A binder for this site had to solve two chemical problems at once. Part of the surface was crowded with carboxylates, which hold water tightly and give it up only for a good hydrogen bond or an opposite charge. Beside them lay a small greasy patch, which rewards nonpolar side chains of the right shape and penalizes buried charge.

The target was the HicB-like antitoxin domain-containing protein of a toxin-antitoxin system from Cytophagales. The binder was an antibody Fv, a heavy and a light variable domain, marked H: and L: below. Every structure here was modelled, and every change in binding is a computer's prediction, not a laboratory observation.

Target sequence: MHEMKSRNYKVHITKQEDGGYMANIPSLQHCFSFGETIEEAIEHVKEALEGVLMVMEEKGLPIPDDNDVIEASITISESSSKNRLSNLVSA
Starting design: VH: EVQLVESGGGLVQPGKSLKLSCEASGFTFSKSSMHWVRQAPGRGLESVAYIARKGSSPKYADAVKGRFTVSRDNAKNLLFLQMNILKSEDTAMYYCARLRTHPDYWGQGTMVTVSS VL: DIQMTQSPSSLPASLGDRVTINCQASQDIEIHLNWYQQKPGKAPKLLIYYARKLLDGVPSRFSGSGSGRDSSFTISSLESEDIGSYYCQQEDPSSATFGPGTKLEIK

Modelled complex:
């Protein structure tokens, strides 16, 4: 076999308050893991992803991917904006 | 090679205190969260205490809250469990463990017997 | 806060039997469940993580399945070295919650 299929997934990494990192894949319900380093969290979430996909395949559920997802970020820089930024985030 | 070696167990009377130690090697201890897990004779595994890499945010089983204190010395690669006001139900093998890794790592355990 | 149960608590079985152990969590934990084997006098040994993934070196006769609140562990053909206790464990970053265990005995 020489044709390969791949699915792309976006990973969000959140630093934990007590140290360490949570990694999650927002397009998949409950696909998350933890690691002591960013690299470990990524490796663990790849393993969790494989498990989630196996469960979804067994249940005959449609399997999403992020191949068409484009992520961007928006930065708001305001010299006195801490109060305004808090109002924007809390909506 | 990862090693976890517990020490400090023994026979102790109810109401007394005991301090367990665990010496770690073969991994970066200062970047790892750590656990104490116990097993009463003939019983199942019970998570006793958790401590994050920096020593912050310790968590305890309800049965030991207020009596046990987990701490660590990252410079010496040591994990500790201070057990105060010991009760007969604290009799167990106590394991030092690094969980949340695949594979995980466990020591051989140190036996604590609380008896008159 | 999560409580784990296991059934059966004791499981006598014959060599070559297919053995299944069940685990229930009090909340939906999806695939965040591990299986441990503990032989008498030894520390527990992780066999399966994320409900279904075998650690390297674990024999293929061991398997895990399930998701959500209900998971199971299976030995496809029981061997004498499989004697021991088996625990499910919910994987949580700040705690570990073990099931009460299943003692597997050879008849």
């Amino acid at each position: 076999m020489h044709e390969m299929k791949s699915r792309n997934y976006k990973v969000h990494i959140t630093k934990q308050e007590d140290g360490g990192y949570m990694a999650n894949i927002p397009s998949l319900q409950h696909c998350f893991s933890f690691g002591e380093t960013i690299e470990e969290a990524i490796e663990h979430v790849k393993e969790a992803l494989e498990g989630v996909l196996m469960v979804m395949e067994e249940k005959g559920l449609p399997i999403p991917d992020d191949n068409d997802v484009i992520e961007a970020s928006i930065t708001i820089s305001e010299s006195s904006s801490k109060n305004r930024l808090s109002n924007l985030v809390s909506a | 090679e990862v090693q976890l070696v517990e020490s400090g167990g023994g026979l102790v009377q109810p109401g007394k205190s005991l301090k367990l130690s665990c010496e770690a090697s073969g991994f970066t201890f200062s970047k790892s969260s750590m656990h104490w897990v116990r097993q009463a004779p003939g019983r199942g595994l019970e998570s006793v205490a958790y401590i994050a890499r920096k020593g912050s945010s310790p968590k305890y089983a309800d049965a030991v809250k207020g009596r046990f204190t987990v701490s660590r010395d990252n410079a010496k690669n040591l994990l500790f469990l201070q057990m105060n006001i010991l009760k007969s139900e604290d009799t167990a093998m106590y394991y030092c463990a690094r969980l949340r890794t695949h594979p995980d790592y466990w020591g051989q355990g140190t036996m604590v017997t609380v008896s008159s | 806060d999560i409580q784990m149960t296991q059934s059966p608590s004791s499981l006598p079985a014959s060599l070559g039997d297919r053995v299944t152990i069940n685990c229930q969590a009090s909340q939906d934990i999806e695939i965040h469940l591990n299986w441990y084997q503990q032989k008498p006098g030894k520390a527990p040994k992780l066999l399966i993580y994320y409900a279904r993934k075998l650690l390297d070196g674990v024999p293929s006769r061991f398997s895990g399945s399930g998701s959500g609140r209900d998971s199971s562990f299976t030995i496809s053909s029981l061997e004498s070295e499989d004697i021991g206790s088996y625990y499910c464990q919910q994987e949580d970053p700040s705690s570990a919650t073990f099931g009460p265990g299943t003692k597997l005995e050879i008849k």

Binder residues were numbered straight along each chain, not by an antibody scheme. In the starting model, the heavy chain worked mainly around target Asp18 and Glu36, in loops. H:Ser33 and H:Arg53 both engaged Glu36. The light chain lay mostly across a target helix: L:Ile31 sat against Ala48, Gly51 and Val52, while L:Arg52 and L:Lys53 paired with Glu58 and Glu50. Each variant below was built on the best design so far, the incumbent, and replaced it only if predicted to be better. The starting design was the first incumbent.

## H:Ser57 to Asp with L:Ile31 to Val

H:Ser57, in the second heavy-chain loop (CDR-H2), only grazed target Asp18. L:Ile31, in the first light-chain loop (CDR-L1), filled the greasy patch formed by target Ala48, Gly51 and Val52. One substitution added a negative charge; the other trimmed a nonpolar side chain.

The variant was expected to be a weaker binder, so the incumbent stayed. The model gave no reliable placement for either new residue. A likely reason is that H:Asp57 brought a second negative charge toward Asp18, but the pair was tested together and the blame cannot be divided.

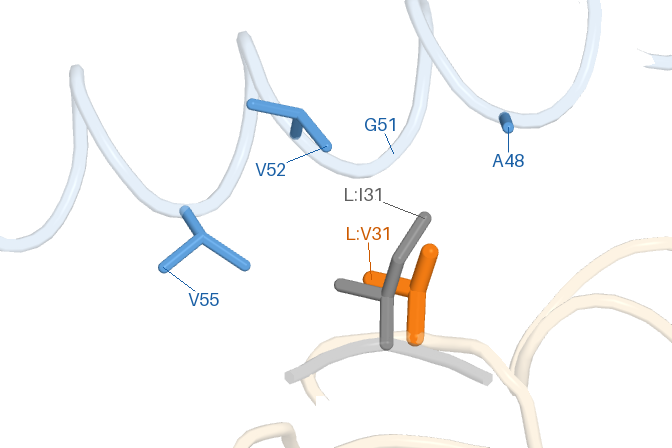
Close-up of L:Ile31 to Val near target Ala48, Gly51, Val52 and Val55, with the old side chain gray, the new one orange and the target's residues blue. Throughout, dashed lines are the polar contacts of just the one model drawn; a bond that most other predictions lack is treated as absent in the text.

## H:His102 to Lys

H:His102, in the third heavy-chain loop (CDR-H3), made only slight contact with target His44 and Glu47. The substitution replaced its ring with a long, flexible, positively charged chain.

This variant outperformed the incumbent in silico and took its place, so H:Lys102 was carried forward. The new side chain lay against target His44. Elsewhere, L:Ser67 lost its hydrogen bond to target Lys59. The gain probably came from lysine's longer reach, which gave a marginal position a real contact.

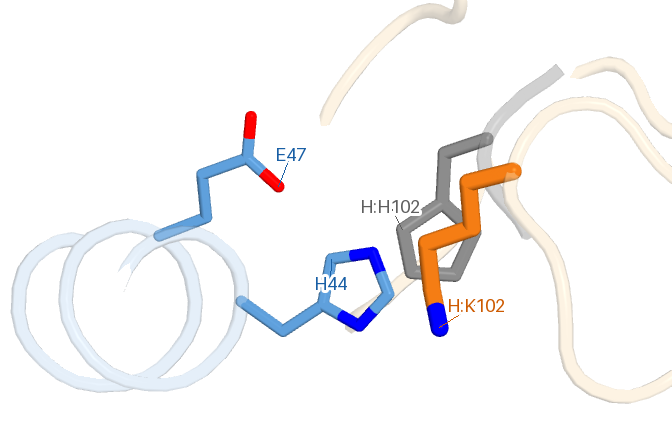
Close-up of H:His102 to Lys near target His44 and Glu47.

## H:Ser33 to Thr with L:Glu30 to Met

H:Ser33, in CDR-H1, held target Glu36 with two hydrogen bonds, one from its backbone and one from its side chain. L:Glu30, in CDR-L1, rested on target His30. Threonine kept the hydroxyl and added a methyl group; methionine exchanged a charge for a long nonpolar chain.

The variant was predicted to be a far stronger binder, and both substitutions entered the incumbent. H:Thr33 kept both hydrogen bonds to Glu36. L:Met30 still touched His30 and now also reached target Val52 and Val55. The CDR-H2 loop shifted its contacts too: H:Lys54 and H:Gly55 gained hydrogen bonds to Asp18, while H:Tyr50, H:Arg53 and H:Arg100 each lost a polar contact. Methionine's nonpolar match to the two valines is a plausible source of the gain, though this pair alone could not prove it.

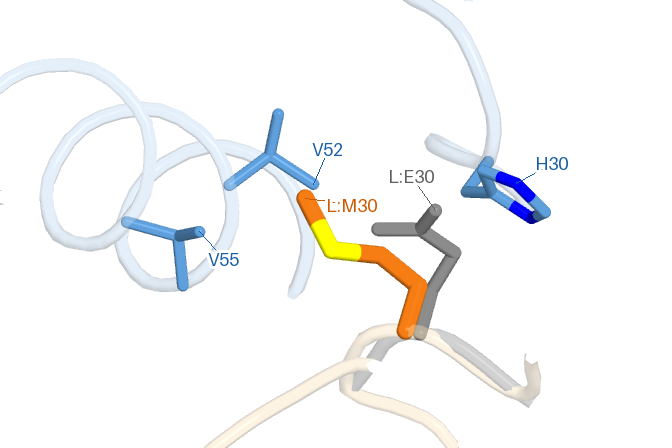
Close-up of L:Glu30 to Met near target His30, Val52 and Val55.

## L:Met30 to Ile

Here a single substitution tested the new methionine, which touched target His30, Val52 and Val55. Isoleucine is just as greasy, but shorter and branched.

The variant was expected to be a much weaker binder, and the incumbent kept its place. L:Ile30 still met His30 but no longer reached either valine. Since nothing else had been changed, the loss belonged to this position. It suggests that reach mattered here as well as greasiness.

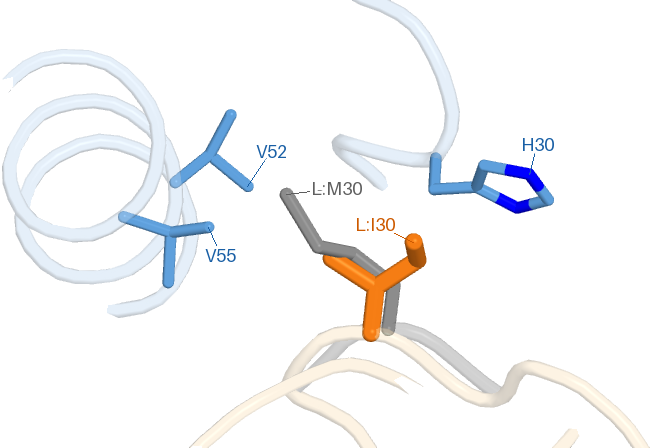
Close-up of L:Met30 to Ile near target His30, Val52 and Val55.

## L:Met30 to Ile with L:His32 to Asn

The same isoleucine was tried again, now beside a second CDR-L1 substitution. L:His32 used its side chain to hydrogen-bond the backbone of target His30 and also lay against target Phe32. Asparagine can hydrogen-bond but has no ring.

In silico, the variant underperformed the incumbent by a wide margin and was set aside. Neither new residue was placed with confidence. Isoleucine at position 30 had already been costly alone, which probably accounts for much of the result; what L:Asn32 added could not be read from this pair.

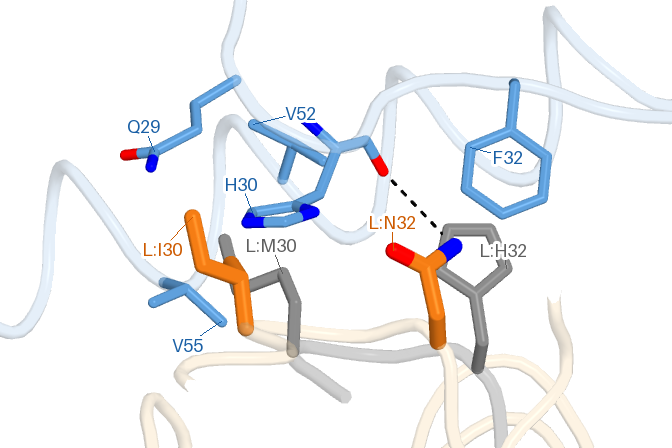
Close-up of L:Met30 to Ile and L:His32 to Asn near target Gln29, His30, Phe32, Val52 and Val55.

## H:Thr101 to His with L:His32 to Trp

H:Thr101, in CDR-H3, scarcely met target Glu40. L:His32 had the hydrogen bond to the His30 backbone and the contact with Phe32 just described. Both substitutions brought in larger rings.

The variant was predicted to bind far more weakly, leaving the incumbent unchanged. Yet the new residues looked well engaged: H:His101 hydrogen-bonded Glu40, and L:Trp32 kept the old contacts while adding target Ala48. Against that, H:Lys54 and H:Ser57 each lost a hydrogen bond to Asp18, and L:Met30 came away from His30. Bulk at position 32 may have disturbed its neighbors, but the contacts do not settle the matter.

## H:Ser57 to Ile with L:Arg52 to Ile

In the incumbent, the backbone of H:Ser57 hydrogen-bonded target Asp18. L:Arg52, in CDR-L2, lay against target Met54 and formed a salt bridge with target Glu58. Both positions received the same nonpolar side chain.

This variant was expected to be a far weaker binder, and the incumbent stood. H:Ile57 rested on target Glu17 and Asp18 without the hydrogen bond, and L:Ile52 kept Met54 but could not pair with Glu58. L:Lys53 gained contacts with Glu47 and Glu50, whereas H:Thr33 and H:Lys54 each lost a hydrogen bond. Putting greasy side chains beside carboxylates was a likely cause, with the two shares unknown.

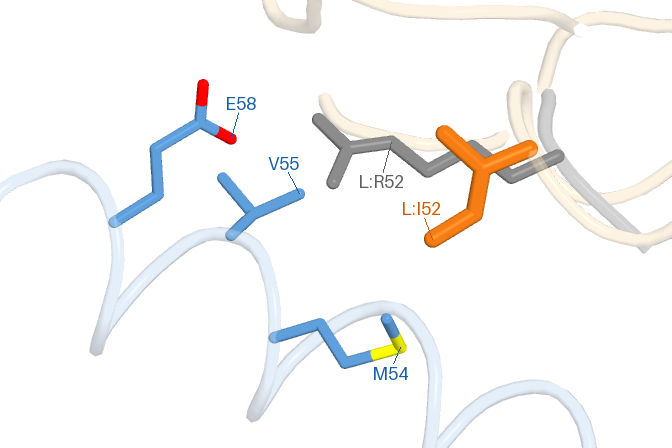
Close-up of L:Arg52 to Ile near target Met54, Val55 and Glu58.

## L:Pro93 to Phe

L:Pro93, in the third light-chain loop (CDR-L3), sat against target Met22. Phenylalanine offered a much larger nonpolar surface at the same spot.

In silico, the variant performed about as well as the incumbent, which was retained. L:Phe93 met the same methionine and gained no further contact. The extra ring probably found little additional target surface to cover.

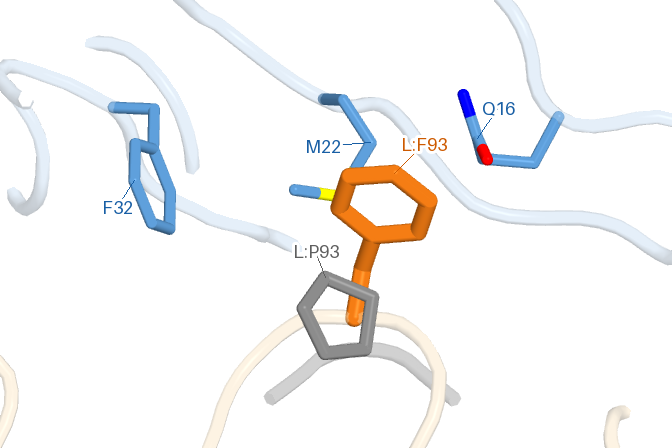
Close-up of L:Pro93 to Phe near target Gln16, Met22 and Phe32.

## H:Arg53 to Ala with L:Ile31 to Lys

H:Arg53, in CDR-H2, lay against target Gly19, hydrogen-bonded the backbone of Glu36 and formed a salt bridge with that residue's side chain. L:Ile31 still filled the patch of Ala48, Gly51 and Val52. One substitution removed a charged side chain; the other put a charge where there had been none.

The variant was predicted to be a much weaker binder and was not carried forward. Neither replacement had a dependable placement, so no new contacts can be described. Alanine cannot supply the polar contacts arginine made, and that loss probably contributed, alongside an unknown share from L:Lys31.

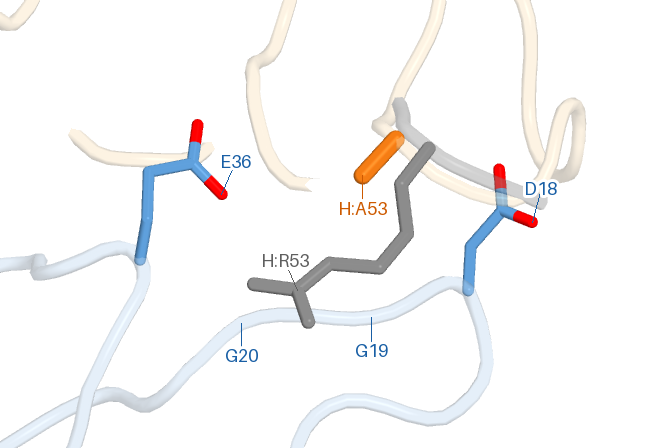
Close-up of H:Arg53 to Ala near target Asp18, Gly19, Gly20 and Glu36, with the variant laid onto the earlier design's pose.

## H:Ser57 to Arg with L:Ile31 to Arg

Two arginines were introduced together. At H:57, the serine's backbone hydrogen-bonded Asp18, so a positive charge nearby might look attractive. At L:31, isoleucine touched Ala48, Gly51 and Val52, none of them charged.

The variant underperformed in silico by a large margin, and the incumbent remained. The model was unsure where either arginine went. A large charged group is a poor replacement for a nonpolar one against such a patch, which may explain part of the loss. The result does not show how H:Arg57 would have fared alone.

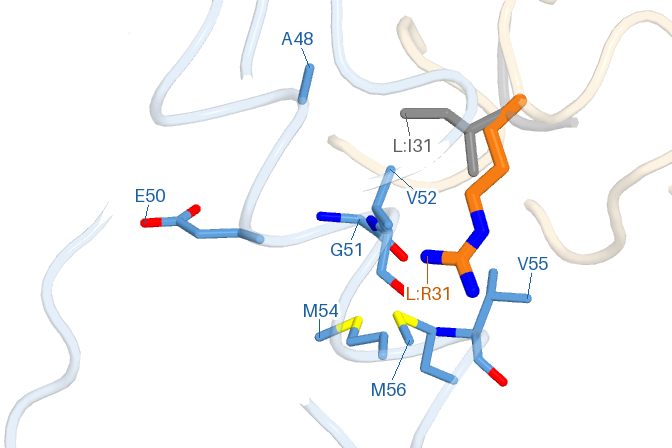
Close-up of L:Ile31 to Arg near target Ala48, Glu50, Gly51, Val52, Met54, Val55 and Met56, with the variant laid onto the earlier design's pose.

## H:Arg100 to Lys

H:Arg100, in CDR-H3, lay against target Phe34. The substitution preserved its positive charge but changed the shape of the end group.

The variant was expected to bind about as strongly as the incumbent, so no replacement was made. H:Lys100 rested on the same phenylalanine. Both side chains are long and positively charged, which probably made them interchangeable here.

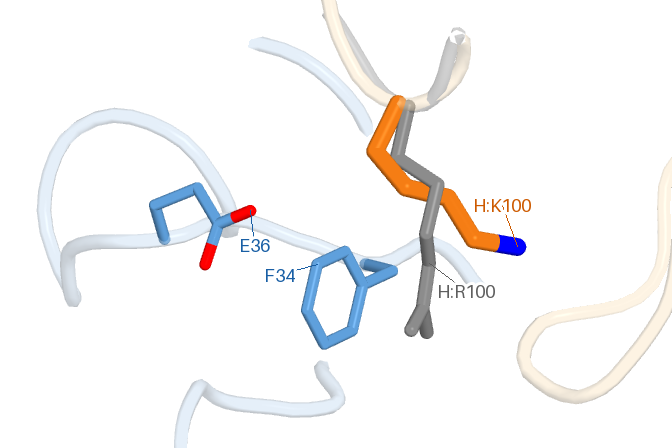
Close-up of H:Arg100 to Lys near target Phe34 and Glu36.

## L:Ile31 to Leu with L:Tyr49 to Ser

Leucine has the same number of carbons as isoleucine, arranged differently, and was tried against the patch of Ala48, Gly51 and Val52. L:Tyr49, a framework residue, both hydrogen-bonded target Glu47 and lay against it; serine kept a hydroxyl but lost the ring.

The prediction was a far weaker binder, and the incumbent held. L:Leu31 stayed in the patch, touching Gly51, Val52 and Val55, but L:Ser49 had no lasting contact with the target. H:Ser57 also lost its hydrogen bond to Asp18, and L:Pro93 moved from Met22 to Phe34. Serine was probably too small to replace tyrosine at Glu47, though leucine may have contributed.

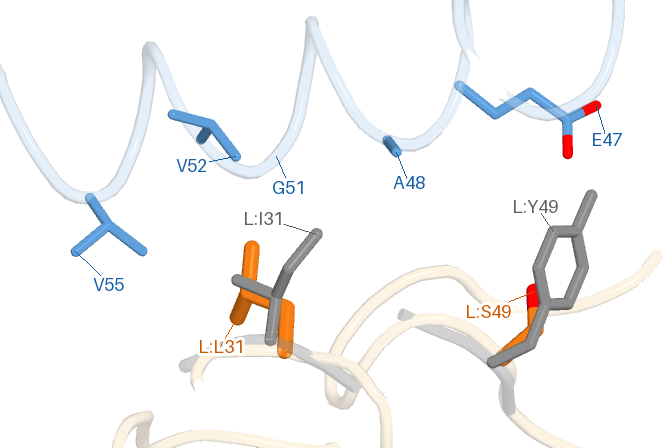
Close-up of L:Ile31 to Leu and L:Tyr49 to Ser near target Glu47, Ala48, Gly51, Val52 and Val55.

## L:Ile31 to Phe with L:Pro93 to Phe

L:Ile31 again faced Ala48, Gly51 and Val52, and L:Pro93 again touched Met22. Both became phenylalanine. The second substitution had already been tried alone, with little predicted effect.

Together they were expected to make a much weaker binder, and neither was kept. Neither ring was placed reliably. Because L:Phe93 had been nearly neutral by itself, suspicion fell on L:Phe31, whose ring may have been too bulky for the space isoleucine filled. A clash of effects between the two remained possible.

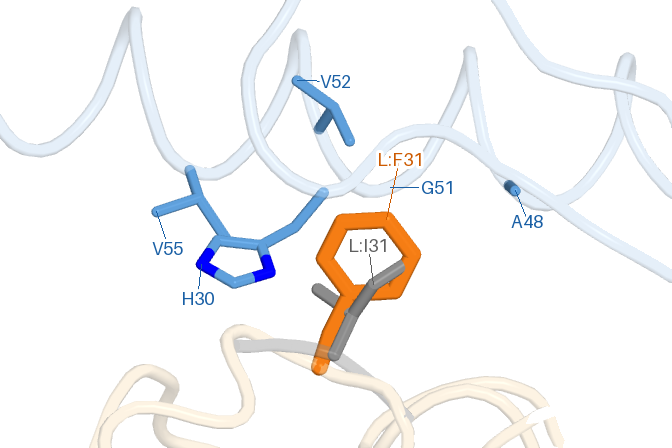
Close-up of L:Ile31 to Phe near target His30, Ala48, Gly51, Val52 and Val55.

## H:Ala52 to Gly with H:Arg53 to Gln

These neighbors sat in CDR-H2. H:Ala52 lay against Asp18. H:Arg53 touched Gly19, hydrogen-bonded the Glu36 backbone and formed a salt bridge with the Glu36 side chain. Glycine removed a methyl group; glutamine gave up the charge but kept a polar end.

The variant was predicted to be a stronger binder and became the incumbent, carrying both substitutions forward. The backbones of H:Gly52 and H:Gln53 now hydrogen-bonded Asp18, and H:Lys54 gained another such bond. H:Gln53 still touched Gly19 and hydrogen-bonded both the backbone and side chain of Glu36. The added hydrogen bonds may have outweighed the lost salt bridge, but the two substitutions were not separated.

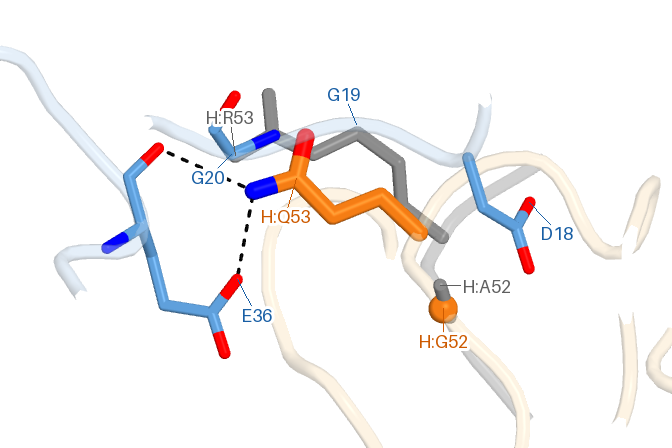
Close-up of H:Ala52 to Gly and H:Arg53 to Gln near target Asp18, Gly19, Gly20 and Glu36.

## L:His32 to Phe with L:Tyr50 to Trp

L:His32 combined its hydrogen bond to the His30 backbone with a contact on Phe32. L:Tyr50, in CDR-L2, lay against target Glu47 and Ala48. Both substitutions kept an aromatic ring but altered its size or polarity.

The variant underperformed in silico, and the incumbent stayed. L:Phe32 touched Phe32 and Ala48 but lost the hydrogen bond. L:Trp50 kept its contacts and added His44. Farther off, H:Ser57 met Glu17, and H:Lys54 came near the like charge of target Lys15. Losing the polar contact at L:32 was a reasonable suspect, not a proven one.

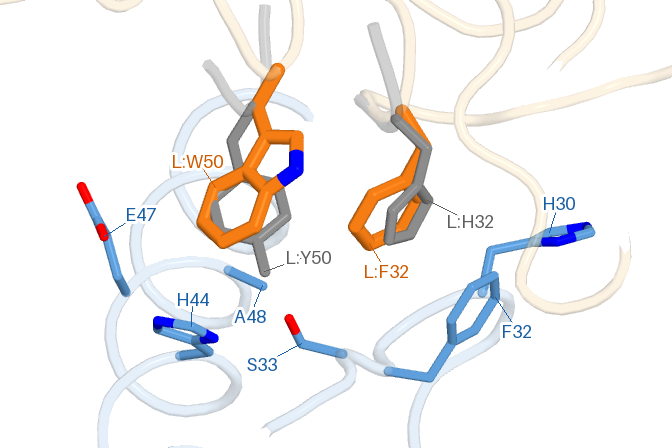
Close-up of L:His32 to Phe and L:Tyr50 to Trp near target His30, Phe32, Ser33, His44, Glu47 and Ala48.

## H:Lys31 to Tyr with H:Ser56 to His

H:Lys31, in CDR-H1, was only marginally in touch with Glu36. H:Ser56, in CDR-H2, hydrogen-bonded Asp18 through both backbone and side chain.

The variant was expected to match the incumbent closely, and the incumbent was kept. H:Tyr31 remained marginal, near Glu36 and Thr37. H:His56 retained only the backbone hydrogen bond, while H:Thr101 gained a hydrogen bond and contact with Glu40. That gain may have offset the lost one.

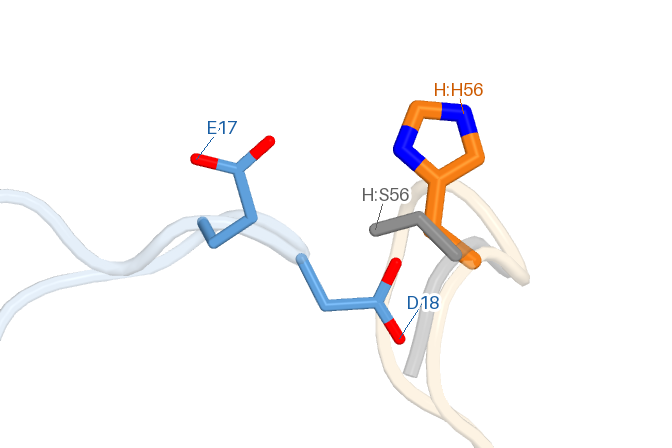
Close-up of H:Ser56 to His near target Glu17 and Asp18.

## L:His32 to Tyr

This single substitution returned to L:His32, with its hydrogen bond to the His30 backbone and its contact with Phe32. Tyrosine offered a larger ring that still carried a polar group.

Its predicted binding was nearly level with the incumbent's, so nothing changed hands. L:Tyr32 hydrogen-bonded the backbones of His30 and Phe32 and touched Phe32 and Ala48; L:Tyr50 also gained a hydrogen bond to Ser33. Tyrosine probably served because it was both aromatic and polar, though the extra contacts brought no clear predicted benefit.

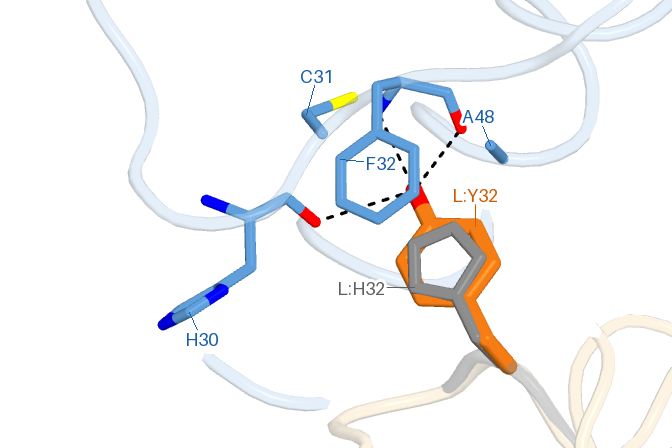
Close-up of L:His32 to Tyr near target His30, Cys31, Phe32 and Ala48.

## L:Met30 to Glu with L:Tyr50 to Glu

L:Met30 spanned His30, Val52 and Val55, and L:Tyr50 lay against Glu47 and Ala48. Both became glutamate, which at position 30 restored the starting residue.

The variant was predicted to be far weaker, and the incumbent was retained. L:Glu30 kept only His30. L:Glu50 still touched Ala48 but sat close to Glu47, and L:Tyr49 lost its packing there. H:Gln53 and L:Pro93 picked up new contacts, with the Gly20 backbone and Phe34. Repulsion between L:Glu50 and Glu47 was a likely cost, added to an unknown one at L:30.

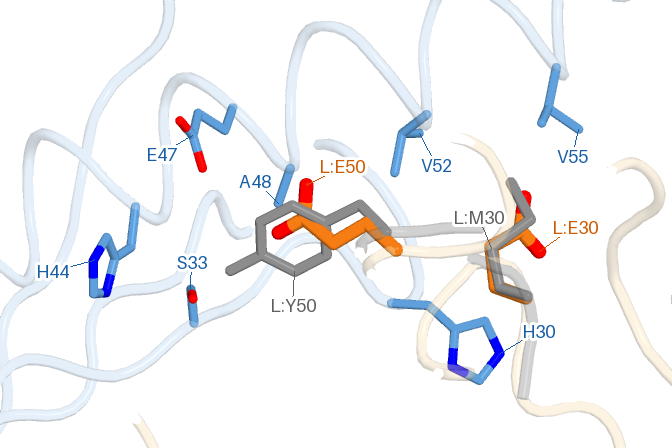
Close-up of L:Met30 to Glu and L:Tyr50 to Glu near target His30, Ser33, His44, Glu47, Ala48, Val52 and Val55.

## The best design and what the target wanted

The overall best was the variant with H:Gly52 and H:Gln53, which also carried H:Thr33, H:Lys102 and L:Met30. It was predicted to be a far stronger binder than the starting design. Whether it binds at all is unknown.

Final design: VH: EVQLVESGGGLVQPGKSLKLSCEASGFTFSKSTMHWVRQAPGRGLESVAYIGQKGSSPKYADAVKGRFTVSRDNAKNLLFLQMNILKSEDTAMYYCARLRTKPDYWGQGTMVTVSS VL: DIQMTQSPSSLPASLGDRVTINCQASQDIMIHLNWYQQKPGKAPKLLIYYARKLLDGVPSRFSGSGSGRDSSFTISSLESEDIGSYYCQQEDPSSATFGPGTKLEIK

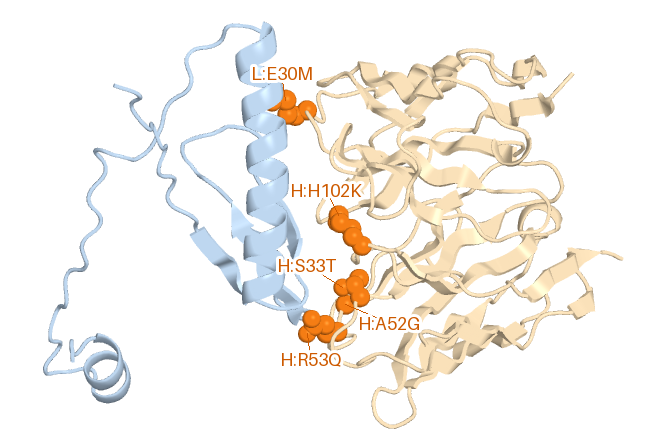
The whole final complex, with the target pale blue, the binder pale orange and the side chains that differ from the start shown as orange spheres.

On the heavy chain, the predictions favored a CDR-H2 loop that met Asp18 largely through backbone hydrogen bonds. Glycine at H:52 and glutamine at H:53 did well together, and H:53 seemed to need a polar side chain for Glu36. Serine at H:57 was never bettered, although aspartate, isoleucine and arginine were each tested with a partner. A small hydroxyl residue suited H:33, beside Glu36. Lysine was favored over histidine at H:102, and either lysine or arginine served at H:100, against Phe34.

On the light chain, the clearest lesson was at L:30, where methionine was strongly favored over isoleucine beside Val52 and Val55. Isoleucine remained the best choice at L:31; valine, leucine, phenylalanine, lysine and arginine all appeared in weaker variants, though never alone. At L:32, histidine and tyrosine were equally acceptable, both pairing a ring with a hydrogen bond. Tyrosines at L:49 and L:50 suited Glu47, and arginine at L:52 suited Glu58, though each was tested only in combination. L:93 tolerated proline or phenylalanine.

The predictions advised against adding acidic side chains near Asp18 or Glu47, placing charge against the patch at L:31, and giving up polar contacts with the target's carboxylates for greasy ones.